Interviewer: Which surface of the target does this binder cover?

Designer: A patch of strands, with neighbouring helices and loops, on an Imm50 family immunity protein from Rhodococcus. All structures and changes in binding here are predictions, not measurements.

Interviewer: The target reads: MSWMDVLLDNRALRAVFGEVDPSLDDVDIHEVRLERDGGSLFLRLDLAEFPAVPPKKWVAQEANTVQIELELSSIHSLSIEGWGTERGARLGIQRNSNGLIELTCLNVPTITATGEWLSLRMMRAHKSLAR

The starting minibinder reads: MSIEEKIKELQKEALEELKEVLKEAQEAFKKGESNPRVVRKYAYGLISIKDNFMMEADLNFDDEEQKALGERFGEVFDEAMKVLKRMRKEVERQ

A model of the two together, with the target as the first chain:
């Protein structure tokens, strides 16, 4: 089962990645944000993969990196440990046996969270020199 | 397809999706499924349509075009959110 099937709406990611599910095994998390309204955790991150057939606008921009923001809302539990400048986090997203969405991040930061809905809030491309 | 035709297609699809979410919410509310969690479910449904519209617009249009589209669609989205809240209140009074 793909992590993308957990999203309320995955059409924007499907539009650029097609049938390929971009891996969450080596993402760069730029921001972890908590908002009281909605009881939400936001993650803004760079994906490790770039679509094989990118949109024309992204080609014109010479983009090589896709950045997304995910919102896990109506959180039931949350633990965050560690923060720093390290790159390459392993993010796991799945629906658990109680029907809640379980979001885990291994390494730094270490995140364990459960919530009711997962949303793709933003998707943009940019040129990263580290690539 | 022309830029104008792409804009019309995106707007038509988004409007139809907003209407469908509101229709589903109305049916749920009439069945008594109007607790805050259910209302939030439909609110997130509307939000996801707005977000998808904006992301698809970003793929197809320059910054000025997508800003103008976003402002205009934001007004439509805000009205849909108000309709959702109004429908809940009306059903609760009955």
């Amino acid at each position: 089962m793909s992590w993308m099937d957990v999203l309320l709406d995955n059409r924007a990611l499907r539009a650029v990645f097609g049938e390929v599910d971009p891996s969450l095994d080596d993402v760069d998390i730029h921001e972890v944000r908590l908002e009281r309204d909605g009881g939400s955790l936001f993650l803004r991150l760079d994906l490790a993969e770039f679509p094989a057939v990118p949109p024309k606008k992204w080609v014109a921009q010479e983009a090589n990196t896709v950045q997304i923001e995910l919102e896990l809302s109506s959180i039931h539990s949350l633990s965050i440990e560690g923060w720093g400048t390290e790159r390459g986090a392993r993010l796991g997203i799945q629906r658990n046996s109680n029907g809640l969405i379980e979001l885990t991040c291994l390494n730094v930061p270490t995140i364990t969270a459960t919530g009711e809905w997962l949303s793709l809030r933003m998707m943009r491309a940019h040129k990263s020199l580290a690539r | 397809m022309s830029i104008e035709e792409k804009i019309k297609e995106l707007q038509k699809e988004a409007l139809e999706e907003l209407k469908e979410v509101l229709k589903e919410a109305q049916e749920a509310f009439k069945k008594g499924e109007s607790n805050p969690r259910v209302v939030r479910k439909y609110a997130y449904g509307l939000i996801s349509i707005k977000d998808n519209f904006m992301m698809e617009a970003d793929l197809n249009f320059d910054d000025e075009e997508q800003k103008a589209l976003g402002e205009r669609f934001g007004e439509v989205f805000d009205e849909a959110m108000k309709v959702l809240k109004r429908m809940r209140k009306e059903v609760e009074r009955q």

Take glutamine in place of binder Asp51, which salt-bridges target Arg121, and valine in place of Met55, which rests against target Ala12, Leu120, Met122 and Met123. True or false: predicted binding is less tight.

Designer: True. Glutamine touches Arg121 without the bridge, and valine reaches only Ala12 and Met123. Either loss could be responsible.

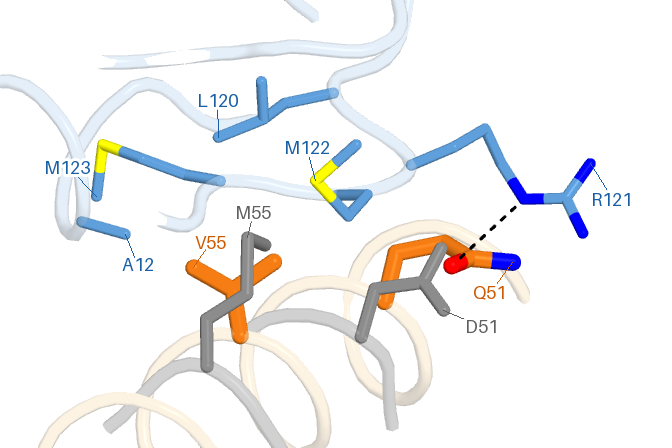
Valine and glutamine in place of Met55 and Asp51 (old side chains gray, new orange), with target Ala12 and Leu120 to Met123 in blue. Throughout, dashed lines are the polar contacts of just the one model drawn; only those that persist from model to model count as bonds in the text.

Interviewer: Would phenylalanine in place of that bridging Asp51, with glutamate in place of Lys89, which lacks steady contact, be a gain or a loss?

Designer: A predicted loss. The ring lies against target Leu120, Arg121 and Met122, but the bridge goes and binder Met55 loses Leu120. The added packing apparently doesn't compensate.

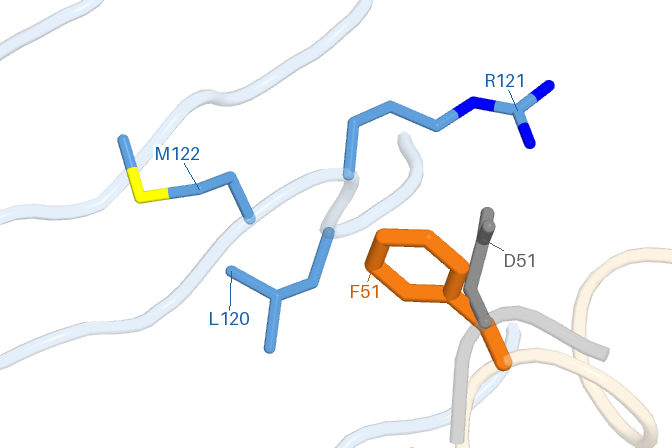
Phenylalanine in place of Asp51, with target Leu120, Arg121 and Met122.

Interviewer: Pair that phenylalanine with aspartate in place of Arg37, which touches target Trp117 and bridges Glu116. Might this make a weaker binder?

Designer: Yes, a far weaker one, as modelled. Aspartate puts negative charge beside Glu116, probably adding repulsion to the loss of both bridges.

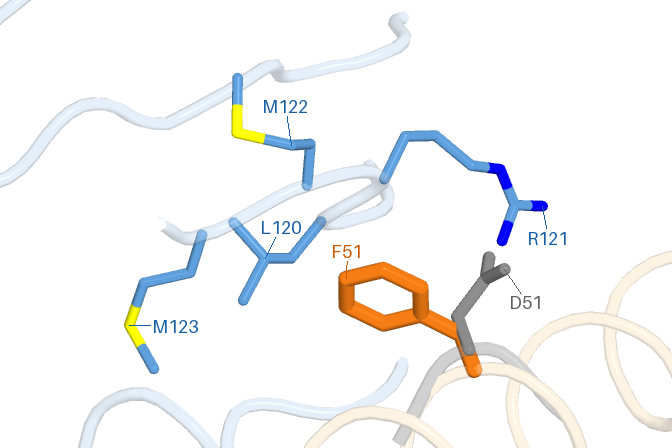
Phenylalanine in place of Asp51, with target Leu120 to Met123.

Interviewer: Binder Arg40 and Tyr44 lean on target Trp117, the tyrosine also on Ser73. Proline in place of Arg40 and tryptophan in place of Tyr44 would impair recognition. True?

Designer: True, the prediction says. Tryptophan adds target Leu8 and Glu71, but proline has no lasting contact and may strain its helix.

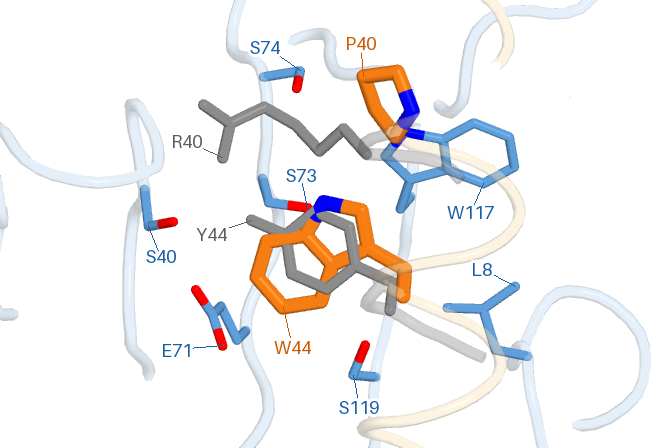
Tryptophan and proline in place of Tyr44 and Arg40, with target Leu8, Glu71, Ser73 and Trp117.

Interviewer: Now tyrosine in place of the well-packed Met55, and glutamate in place of Asp58, which holds target Lys57 by a salt bridge and backbone hydrogen bond. True or false: this mutant binds less tightly.

Designer: True; predicted binding falls sharply. No reliable pose emerges, so contacts can't explain it.

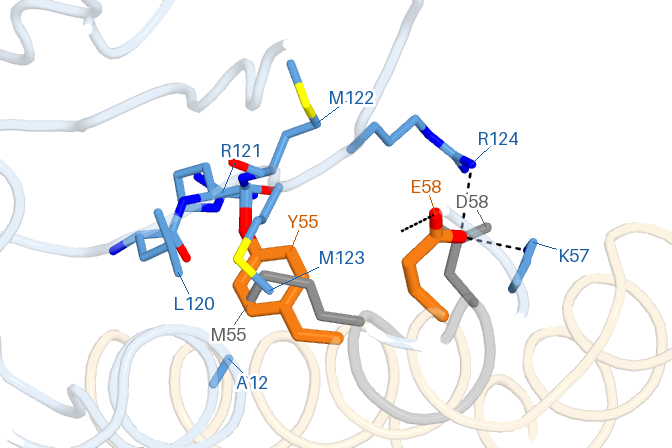
Tyrosine and glutamate in place of Met55 and Asp58, with target Ala12, Lys57 and Leu120 to Arg124.

Interviewer: Binder Leu59 nestles among target Val16, Pro55, Trp58 and Met123, while loop residue Phe61 makes a backbone hydrogen bond to Lys57. Valine in place of Leu59, tyrosine in place of Phe61: gain or loss?

Designer: A computed loss. Tyrosine keeps the bond, but valine misses Met123, so it may be too short.

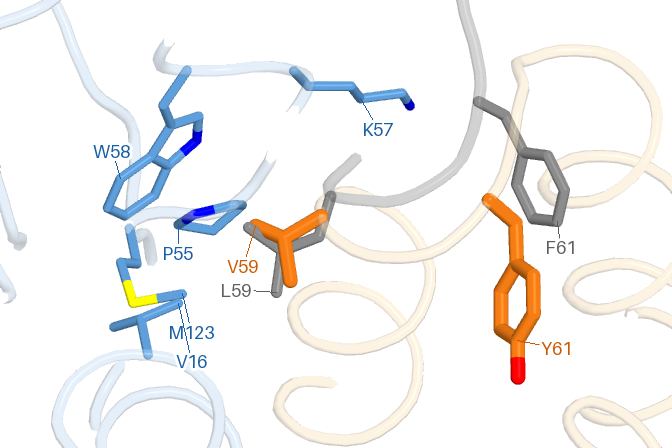
Valine and tyrosine in place of Leu59 and Phe61, with target Val16, Pro55, Lys57, Trp58 and Met123.

Interviewer: Consider arginine in place of Tyr44, beside target Ser73 and Trp117, and glutamine in place of Glu56, which has no steady partner. Is that a weaker binder?

Designer: Stronger, in fact, by prediction, and this becomes the working design. Arginine keeps Trp117, hydrogen-bonds Ser73 and bridges target Glu71, despite the target's positive Arg121 nearby. Glutamine grazes target Arg11, Ala12 and Ala15. Elsewhere, binder Ser48 meets Leu8 and binder Asp63 bridges Lys57. The new polar contacts plausibly help, though neither change is isolated.

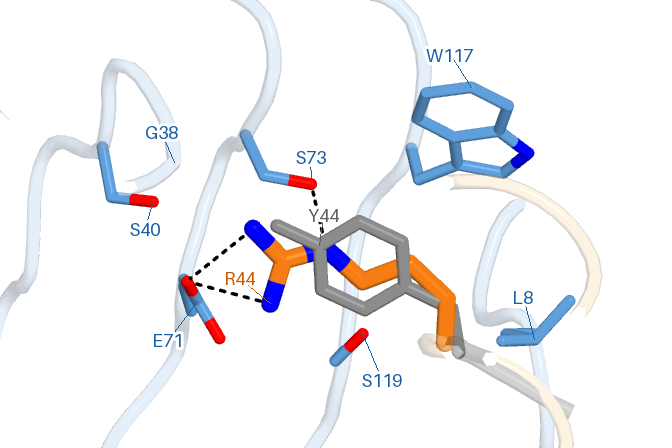
Arginine in place of Tyr44, with target Glu71, Ser73 and Trp117.

Interviewer: Binder Ala14 has no steady contact, and Gly45 brushes target Leu8. Phenylalanine in place of Ala14 and lysine in place of Gly45 would impair recognition. True?

Designer: Not true; predicted recognition improves, and both join the working design. Contacts don't explain it: phenylalanine gains no partner and lysine still only brushes Leu8. Replacing glycine might steady the helix.

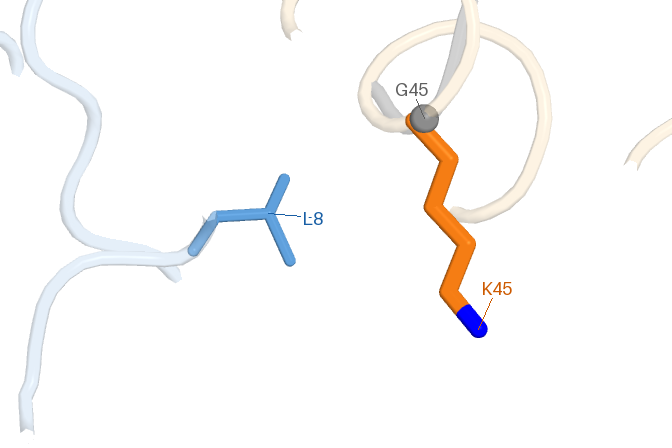
Lysine in place of Gly45, with target Leu8.

Interviewer: Next, valine in place of Lys41, on target Trp117, and histidine in place of Ser48, on target Leu8. True or false: this binds less tightly than the working design.

Designer: True, by a wide computed margin. Both contacts persist, and histidine hydrogen-bonds target Ser119, but binder Arg44 stops packing against Ser73. The contacts hardly explain so large a drop.

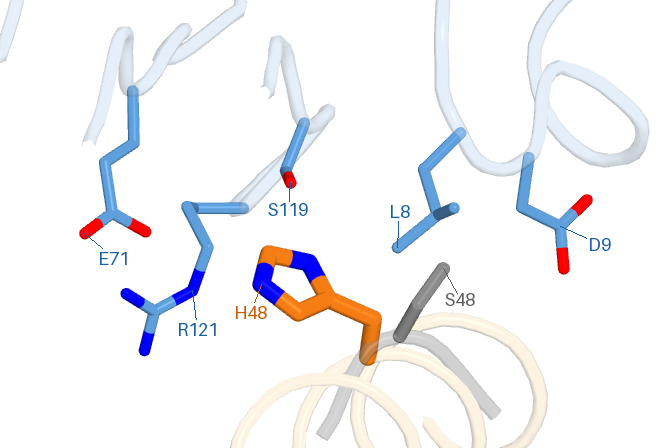
Histidine in place of Ser48, with target Leu8 and Ser119.

Interviewer: Would lysine in place of Leu59, in its hydrophobic patch, and glutamate in place of Gln66, which skims target Lys57, be a gain or a loss?

Designer: A large predicted loss. Glutamate bridges Lys57, but the new lysine makes no steady contact, the pose shifts and binder Arg44 loses its hydrogen bonds. That patch probably tolerates charge poorly.

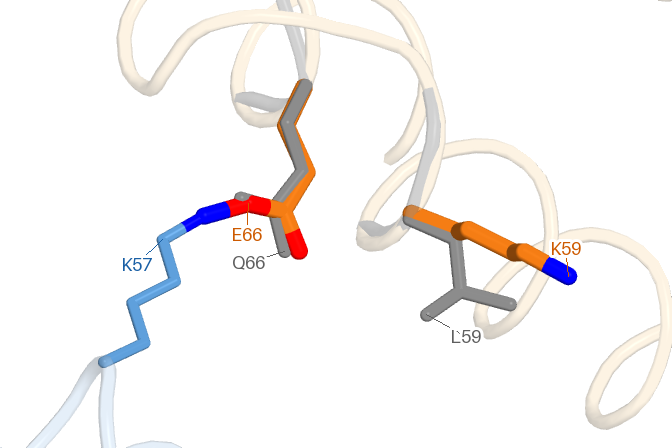
Lysine and glutamate in place of Leu59 and Gln66, with target Lys57 and the old binder overlaid on the new pose.

Interviewer: I wonder whether methionine in place of Lys45, just reaching target Leu8, and tryptophan in place of Met55, between target Ala12 and the strand, make a weaker binder.

Designer: Yes, weaker in the model. Methionine settles on Leu8 and tryptophan adds Arg121, but binder Asn52 loses target Asp9 and binder Leu59 loses Met123. The bulky ring may displace its neighbours.

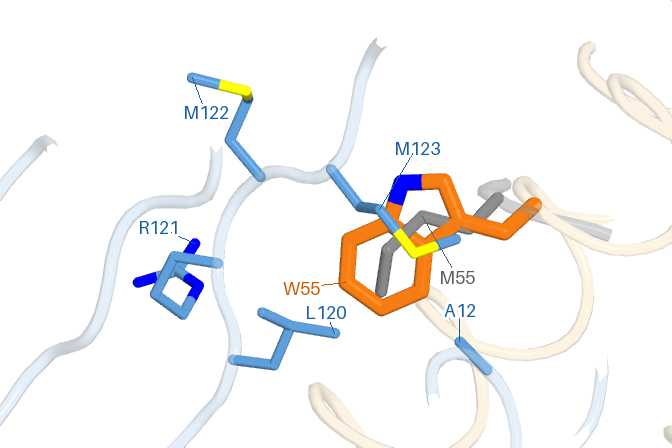
Tryptophan in place of Met55, with target Ala12 and Leu120 to Met123.

Interviewer: That same tryptophan, with alanine in place of Ile47, which grazes target Arg121, would impair recognition. True?

Designer: True, and the expected damage is severe. The same neighbouring contacts vanish, and alanine has no steady partner. Ile47 may support the binder's fold, though these mutants also differ at position 45.

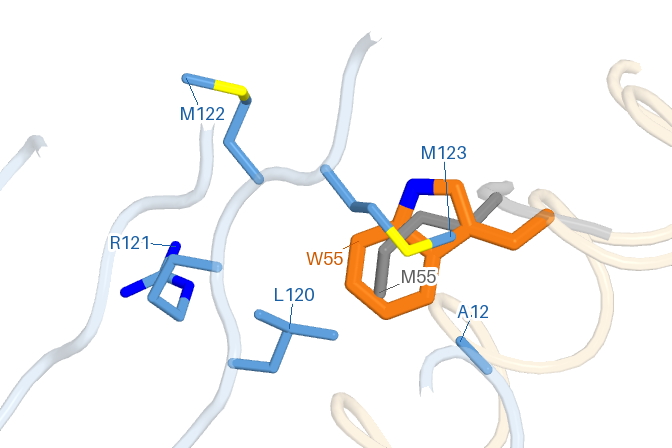
Tryptophan in place of Met55, with target Ala12 and Leu120 to Met123.

Interviewer: Binder Arg44 now touches target Trp117 and hydrogen-bonds Ser73 and the backbone of target Gly38. Put aspartate in place of Arg44, and threonine in place of Val21, which lacks steady contact. True or false: binding loosens.

Designer: True, as computed. Aspartate keeps the Ser73 bond and bridges Arg121 but gives up Gly38 and Trp117, perhaps for lack of reach. Threonine gains no partner, though it could affect the fold.

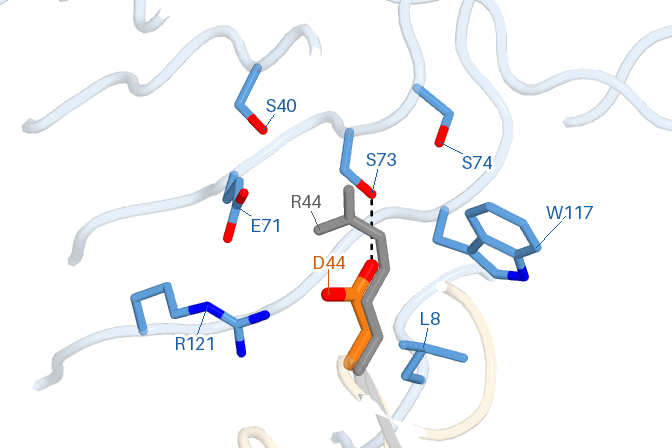
Aspartate in place of Arg44, with target Ser73, Trp117 and Arg121.

Interviewer: Threonine in place of Glu17, which bridges target Arg11, and leucine in place of Arg40, now skimming target Ser74: gain or loss?

Designer: Neither, by prediction, so the working design stays. Threonine only grazes Arg11, but leucine rests on Trp117, and new hydrogen bonds to target Asp9's backbone may help offset the lost bridge.

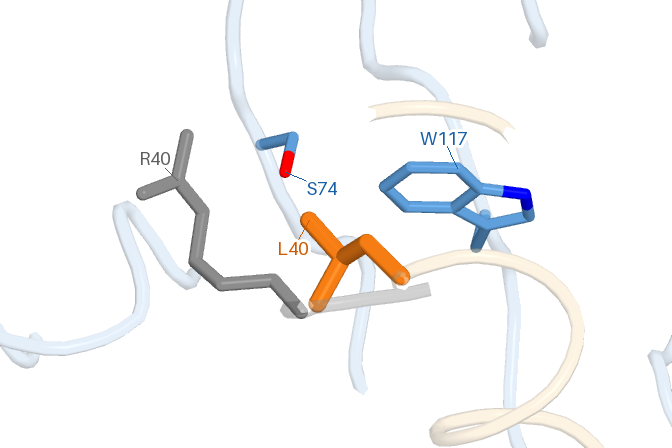
Leucine in place of Arg40, with target Ser74 and Trp117.

Interviewer: Might leucine in place of that bridging Glu17, with tryptophan in place of Phe61, the backbone partner of target Lys57, weaken binding?

Designer: Yes, modelled binding is much weaker. Both interactions dwindle to glancing contacts, and binder Arg44 loses its hydrogen bonds. Since threonine also gives up the Arg11 bridge without a net cost, the other losses may matter more.

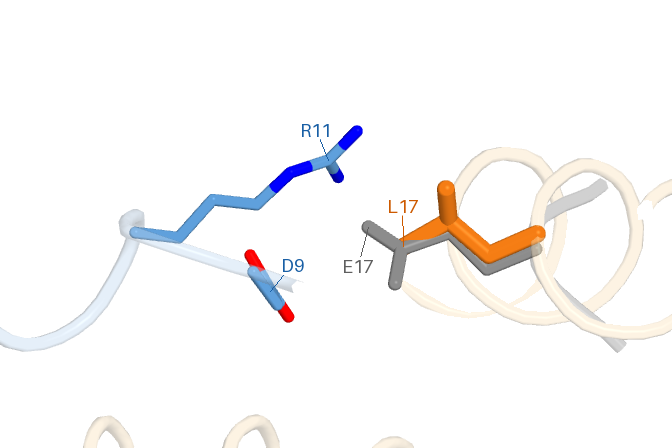
Leucine in place of Glu17, with target Asp9 and Arg11 and the old binder overlaid on the new pose.

Interviewer: Serine in place of Leu59, in the hydrophobic patch, and asparagine in place of Gln66, at the edge of target Lys57, would impair recognition. True?

Designer: True, predicted recognition suffers. Asparagine still skims Lys57, while serine loses Val16 and scarcely meets the remaining patch, probably being too small and polar.

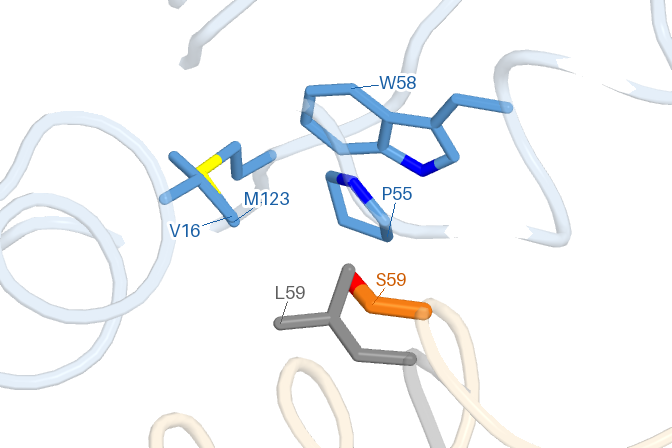
Serine in place of Leu59, with target Val16, Pro55, Trp58 and Met123.

Interviewer: Which design comes out best?

Designer: The one carrying Phe14, Arg44, Lys45 and Gln56, predicted to bind far better than the start, with a confidently modelled interface: MSIEEKIKELQKEFLEELKEVLKEAQEAFKKGESNPRVVRKYARKLISIKDNFMMQADLNFDDEEQKALGERFGEVFDEAMKVLKRMRKEVERQ

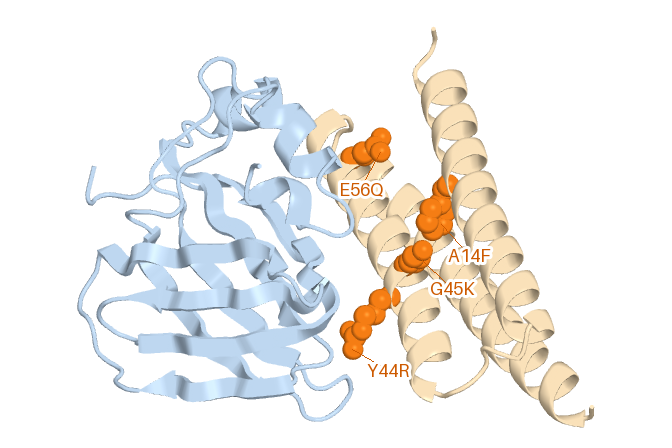
The final complex, target pale blue and binder pale orange, with changed side chains as orange spheres.

Interviewer: What does this target want from a binder?

Designer: The predictions favor an interface carried mainly by the binder's second helix. Flexible, hydrophobic Met55 lies between target Ala12 and the strand, and Leu59 fills the patch by target Trp58. Around them, binder Arg37, Asp51 and Asp58 complement the charges of target Glu116, Arg121 and Lys57, while a long hydrogen-bond donor at binder position 44 reaches target Gly38 and Ser73.

Because the changes come in pairs, individual preferences remain inferences. Still, the predictions disfavor aromatic or shorter side chains at 55, small or charged ones at 59, losing the acid at 51 and introducing one at 37. Extra contacts seem to offer little when they unsettle existing ones.